The target was the photosystem II assembly factor lipoprotein Psb27 from Thermosynechococcus vestitus.

Target sequence: CANVPTGLTGNFREDTLALISSLREAIALPENDPNKKAAQAEARKKLNDFFALYRRDDSLRSLSSFMTMQTALNSLAGHYSSYPNRPLPEKLKARLEQEFKQVELALDREAKS

Starting nanobody, numbered sequentially along the chain: QVQLVESGGGMVQPGGSLRLSCAASGFSSYYGVMSWVRRAPGKGPEWVSVISYHGHYISYADSVEGRFTISRDNAKNTLYLQMNSLKPEDTALYYCARLRHRLGSKYERYWGQGTQVTVSS

The two are predicted to dock like this:
Amino acid sequence: CANVPTGLTGNFREDTLALISSLREAIALPENDPNKKAAQAEARKKLNDFFALYRRDDSLRSLSSFMTMQTALNSLAGHYSSYPNRPLPEKLKARLEQEFKQVELALDREAKS
Amino acid sequence: QVQLVESGGGMVQPGGSLRLSCAASGFSSYYGVMSWVRRAPGKGPEWVSVISYHGHYISYADSVEGRFTISRDNAKNTLYLQMNSLKPEDTALYYCARLRHRLGSKYERYWGQGTQVTVSS
């Protein structure tokens, strides 16, 4: 097994849920909240750690949860690559929340199968 | 039940030190940002410090920078504030605080009962 980065457990379900939680916090805080930058820094670190641990894990390639999560994370990364100092548009926030809900549902189905 | 319990306050002379603790329990997730806020008698809340989950982002109010150190022990879900070189103006009720994510755009802040720090000669 590869080294598990600090802040991740190595359990795909738990780490995905933890990352979603951190992203929701970072996205929802107002720009002038003194906690905003700390929340963004935590979400960015956890996102990077998540990719480092799971992106090359072939056992995850067919999971609907993983595919949907990759879509959400790529959209977020694309925004910051194009607009690094701008807040997320409301449409993108809404889409991310829908995708996060889909990931959560897929994780639940995968735990049963 | 969600709880934040602060401890470690007390009376000290100017120049003294105290270490505050905040134990978190009952949350569905502990991966969030944590912060210290203080409330002096007759005044509104003043943000003191914030720390990200992994500790790679830390920030302090100008009034305490260089004297206070925030840290956290994620294995124990505990937040700390080491306060050195205390001054009478640091006298306040100190709270640890955390956001709870809610559906939609709404957020709630949680904080505990607070722990009293009194600095007097």

All structures and binding outcomes here were predicted by computation, and none came from an assay.

The first mutant was G32E/H54Y/R109N. In the starting binder, G32 in CDR1 grazed target E25, and R109 in CDR3 formed a salt bridge with target D33. H54 in CDR2 lay against target T6, G7, E42 and K45, hydrogen bonding to E42 and the T6 backbone. The mutant was predicted to bind far worse and was dropped. It had no reliable pose, so the loss could not be traced to any one substitution.

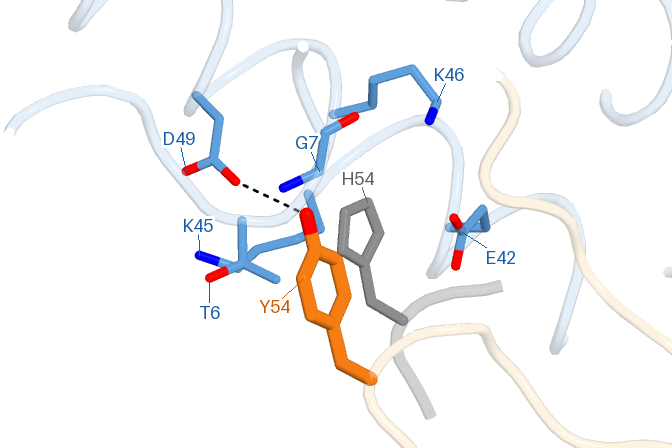
H54Y near target T6, G7, E42 and K45, with the old side chain gray, the new one orange and target residues blue. In every panel, a dashed line is a polar contact in that particular model; the text goes by what most predictions agree on, which may be fewer bonds.

V33L/Y57W/R109L changed one residue in each CDR. V33 had rested on target N35, A38 and A39, Y57 had covered target K37, A38 and A41, and R109 had paired with target D33. These substitutions were predicted to destabilize the complex severely and were discarded. The binder could not be placed with confidence. Larger side chains may not have fitted against the helix around target A38, though neither enlargement was tested alone.

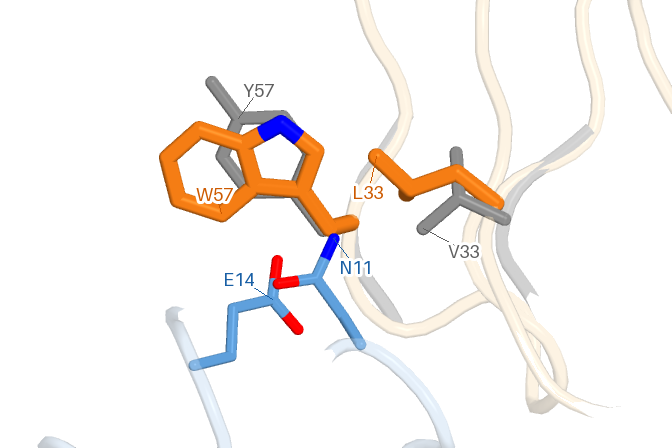
V33L and Y57W with target N11 and E14, the old binder overlaid on the new pose.

V33K/H101Y replaced the same valine along with H101 in CDR3, which touched target R24. By the score it was far inferior, and the starting design remained the parent. No dependable pose emerged. Burying a long, charged lysine in the valine's place could have been costly, but the tyrosine might also have contributed.

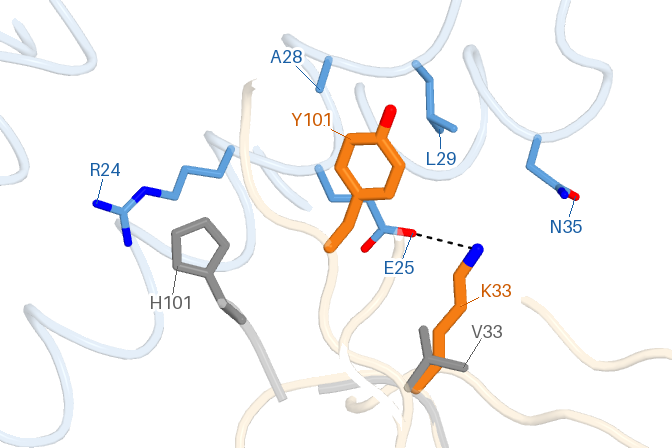
V33K and H101Y with target R24, E25, A28, L29 and N35, the old binder overlaid on the new pose.

H101D put an acid in place of the histidine lying against target R24. It was predicted to bind worse and was not kept. D101 hydrogen bonded to target S21 and made no salt bridge with R24, while binder Y53 lost its contacts with target E42. The loss of packing on R24, or a negative charge near target E25, may have been responsible.

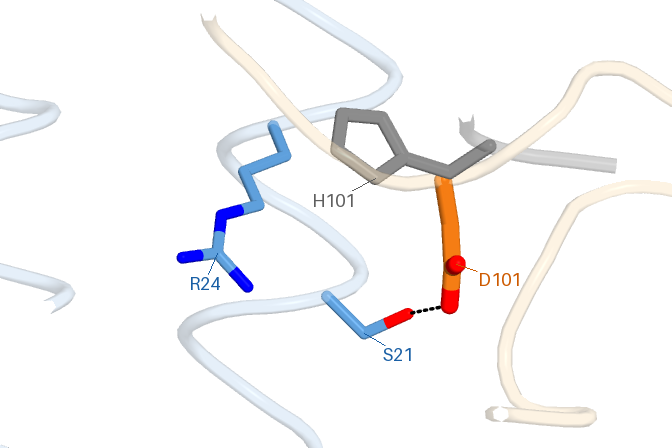
H101D beside target S21 and R24.

R109N, on its own, removed the arginine paired with target D33. The substitution was predicted to be harmless but no improvement, so the parent stayed. N109 made no lasting contact, while binder H101 gained a hydrogen bond to target R24. The salt bridge appeared dispensable, which pointed to G32E, H54Y or the combination as the trouble in the first mutant.

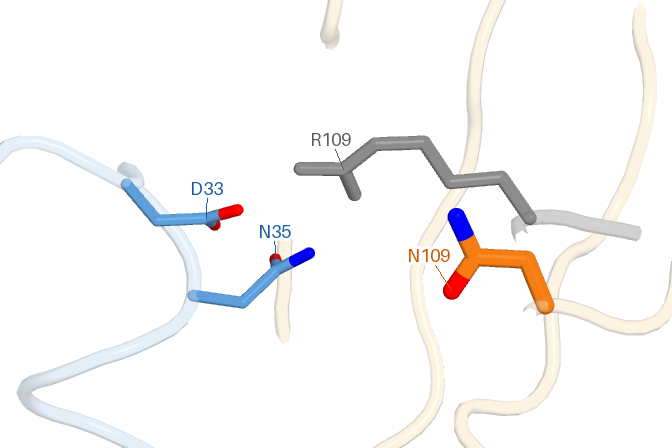
R109N beside target D33 and N35.

S105F/R109Y placed two aromatic residues in CDR3, where S105 had no stable contact and R109 bridged to target D33. The pair was predicted to stabilize the complex, and this mutant became the parent. F105 settled among target R24, I27, A28, K93, E97 and F100, while Y109 packed against and hydrogen bonded to target D33 and N35. Either ring could have helped by burying more surface, and their shares were not separated.

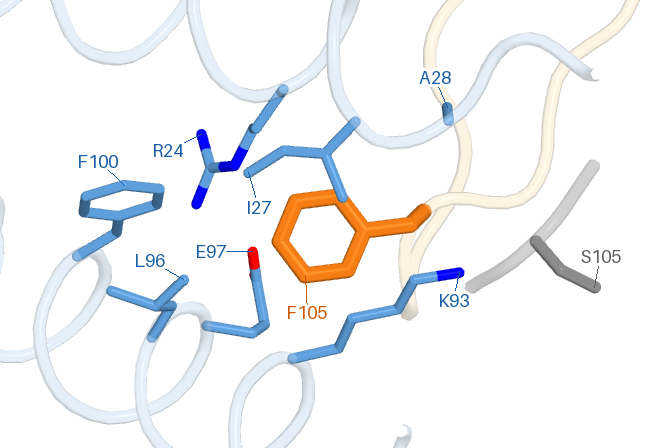
S105F among target R24, I27, A28, K93, E97 and F100.

S52N lengthened a CDR2 serine that sat against target A38 and E42. Predicted to bind better, the mutant was carried forward. N52 kept both contacts and added a hydrogen bond to E42, and nearby binder H56 gained one to the backbone of target A41. The amide probably reached a carboxylate that the shorter hydroxyl could not.

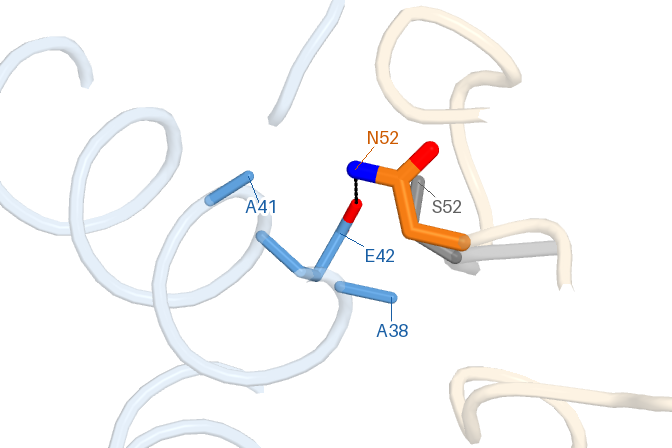
S52N beside target A38, A41 and E42.

G32R/F105L altered the glycine that skimmed target E25 and the phenylalanine lodged around target I27 and F100. The mutant was level with the parent by the score and was not adopted. R32 formed a salt bridge with target E25 and a hydrogen bond to target S21, whereas L105 reached only target I27 and K93. A gain at one site may have offset a loss at the other, or neither mattered much.

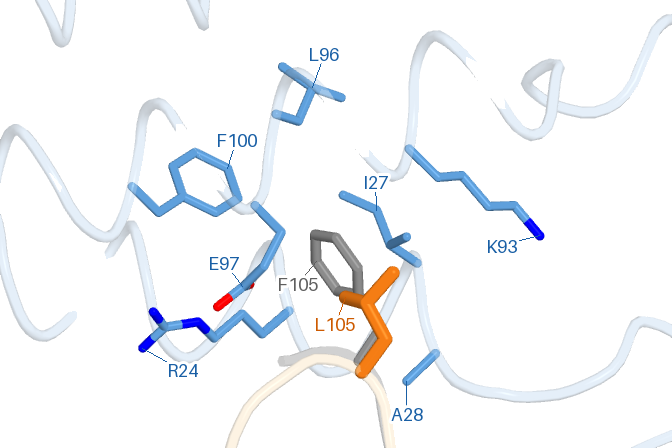
F105L among target R24, I27, A28, K93, E97 and F100.

H56S shortened a CDR2 histidine that contacted target A41 and K45 and hydrogen bonded to the A41 backbone. Predicted binding was essentially unchanged, and the parent was retained. S56 had no persistent contact, but binder S35 gained a hydrogen bond to target N35, and binder H101 traded target R24 for S21 and E25. Either H56 contributed little or these shifts compensated.

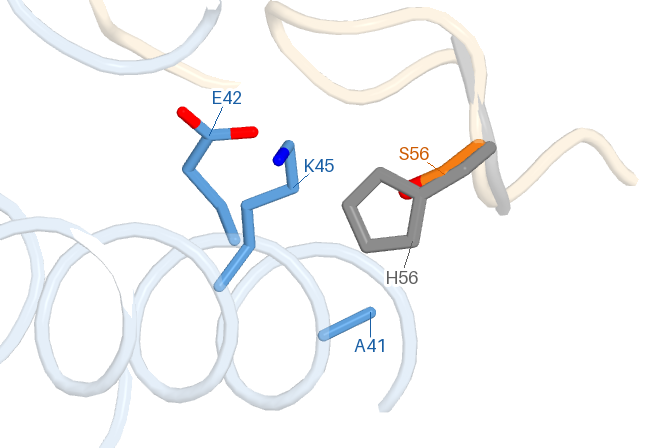
H56S beside target A41, E42 and K45.

In CDR1, Y31V exchanged a tyrosine that leaned on target A18 and K46 for a small branched residue. It was predicted to be slightly helpful and was kept. V31 only brushed target A18, S22, E42 and K46, so the contacts did not explain the small gain.

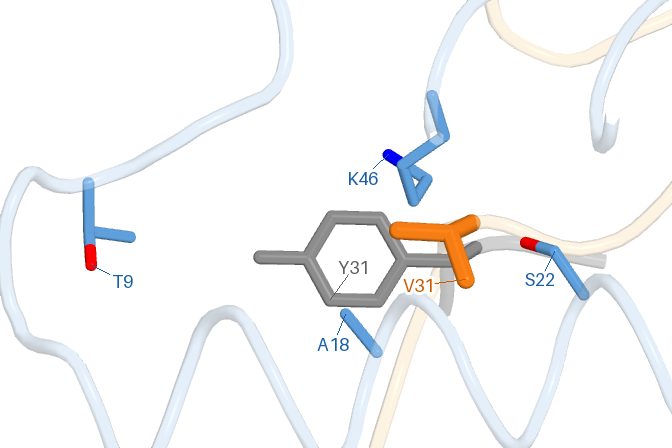
Y31V near target T9, A18, S22 and K46.

Y107I replaced the CDR3 tyrosine lying across target A28, L29 and P30. The substitution was predicted to destabilize the complex, and the tyrosine stayed. I107 still touched A28 and L29 but no longer reached P30. Aromatic rings pack well against proline, and isoleucine probably covered less of this nonpolar patch.

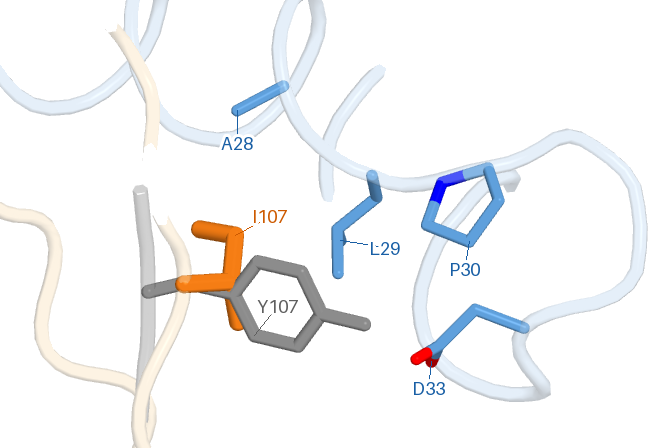
Y107I beside target A28, L29, P30 and D33.

Next came H54I/L103Y/F105Q. H54 had hydrogen bonded to target T6 and E42 and also touched G7 and K45. In CDR3, L103 had scarcely reached target E97, and F105 had occupied the patch around target I27 and F100. Superior by the score, this mutant became the parent. I54 packed against target T6, E42 and K45 and kept the backbone hydrogen bond to E42. Y103 lay on target R24 and E97, and Q105 had no steady partner. The new packing at 54 or 103 may have outweighed whatever the phenylalanine had supplied.

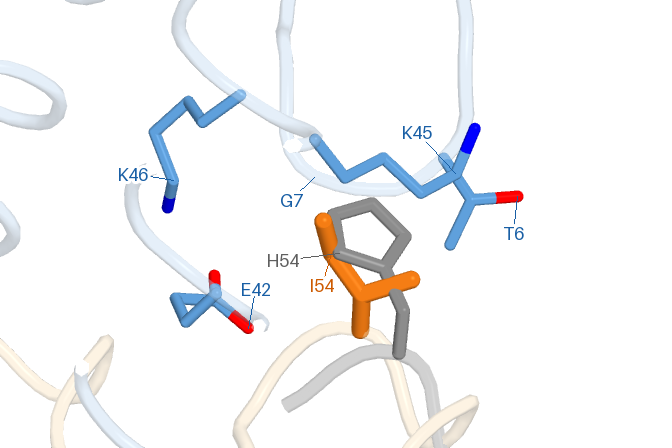
H54I among target T6, G7, E42, K45 and K46.

H56S/H101S/E108K removed the histidine on target A41 and K45 and the one on target R24, and reversed a CDR3 charge that had no regular contact. The combination was predicted to be very harmful and was rejected. Neither S56 nor K108 engaged the target steadily. S101 touched target R24 and E25 and made backbone hydrogen bonds to S21 and E25, but binder V50, N52 and I54 each lost a contact. CDR3 may have resettled at the expense of CDR2. H56S had been neutral in an earlier parent, so suspicion fell on the other substitutions or the combination.

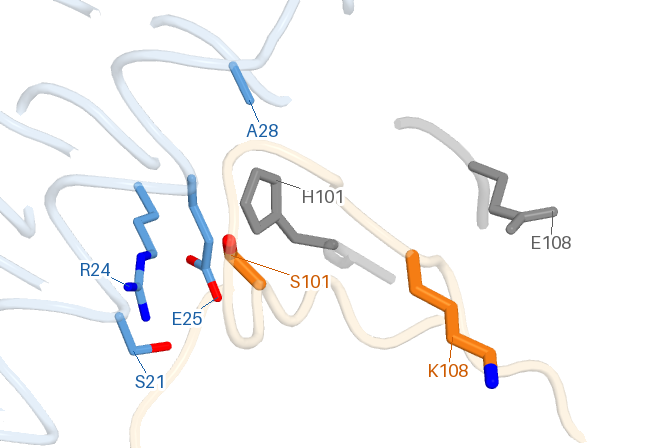
H101S and E108K with target S21, R24, E25 and A28.

I54H restored histidine where isoleucine rested on target T6, E42 and K45. The reversion was predicted to bind worse, so I54 was retained. H54 regained its hydrogen bonds to target E42 and the T6 backbone, but binder N52 lost its packing on E42 and binder S35 its bond to target N35. This isolated a benefit of isoleucine in this background. The histidine's hydrogen bonds perhaps did not repay the cost of stripping water from a polar ring.

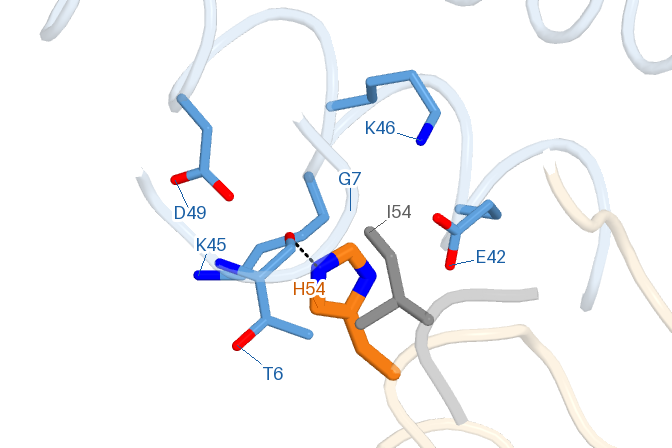
I54H among target T6, G7, E42 and K45.

Y57E put a carboxylate in place of the CDR2 ring covering target K37, A38 and A41. It was inferior to the parent by the score and was set aside. E57 touched the same residues and added a salt bridge with K37, but binder N52 and S35 lost their hydrogen bonds to target E42 and N35, respectively. An exposed ion pair was probably a poor trade for a ring lying over alanine methyl groups.

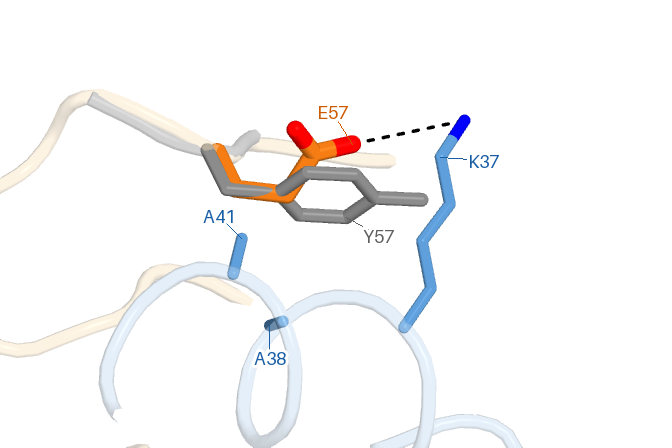
Y57E beside target K37, A38 and A41.

The best design overall carried Y31V/S52N/H54I/L103Y/S105Q/R109Y. It was predicted to bind far better than the starting nanobody, and its interface was modelled with confidence.

Final sequence: QVQLVESGGGMVQPGGSLRLSCAASGFSSYVGVMSWVRRAPGKGPEWVSVINYIGHYISYADSVEGRFTISRDNAKNTLYLQMNSLKPEDTALYYCARLRHRYGQKYEYYWGQGTQVTVSS

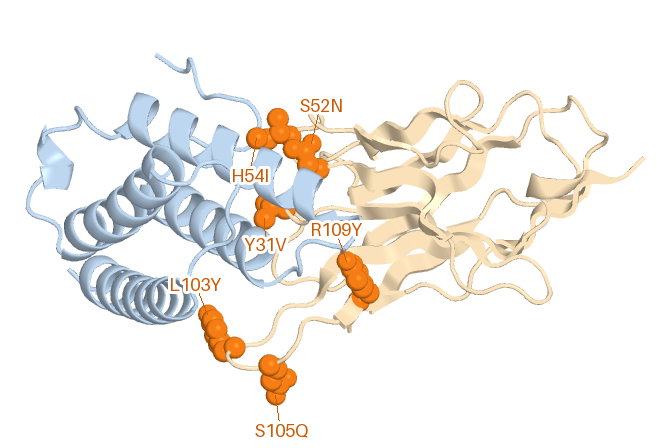
The final complex, with the target pale blue, the binder pale orange and side chains that differ from the start as orange spheres.

The predictions favored a binder that fitted closely along the target helix from K37 to K45. On the binder, that meant an asparagine at 52 to hydrogen bond with target E42, an aliphatic isoleucine at 54, and a tyrosine at 57 over target A38 and A41, with the compact V33 alongside. In CDR3 they favored H101 against target R24 and the Y107 ring on target L29 and P30. Tyrosines at 103, on target R24 and E97, and at 109, on target D33 and N35, belonged to improved mutants, although neither was tested alone. Large side chains at binder positions 31, 56 and 105 appeared unnecessary.

The predictions disfavored acids at binder positions 57 and 101, isoleucine at 107 and a return to histidine at 54. Larger residues at 33 also looked risky, though they appeared only in combinations. An added salt bridge or hydrogen bond was no guarantee of better predicted binding, particularly where it replaced nonpolar packing or came with lost contacts nearby.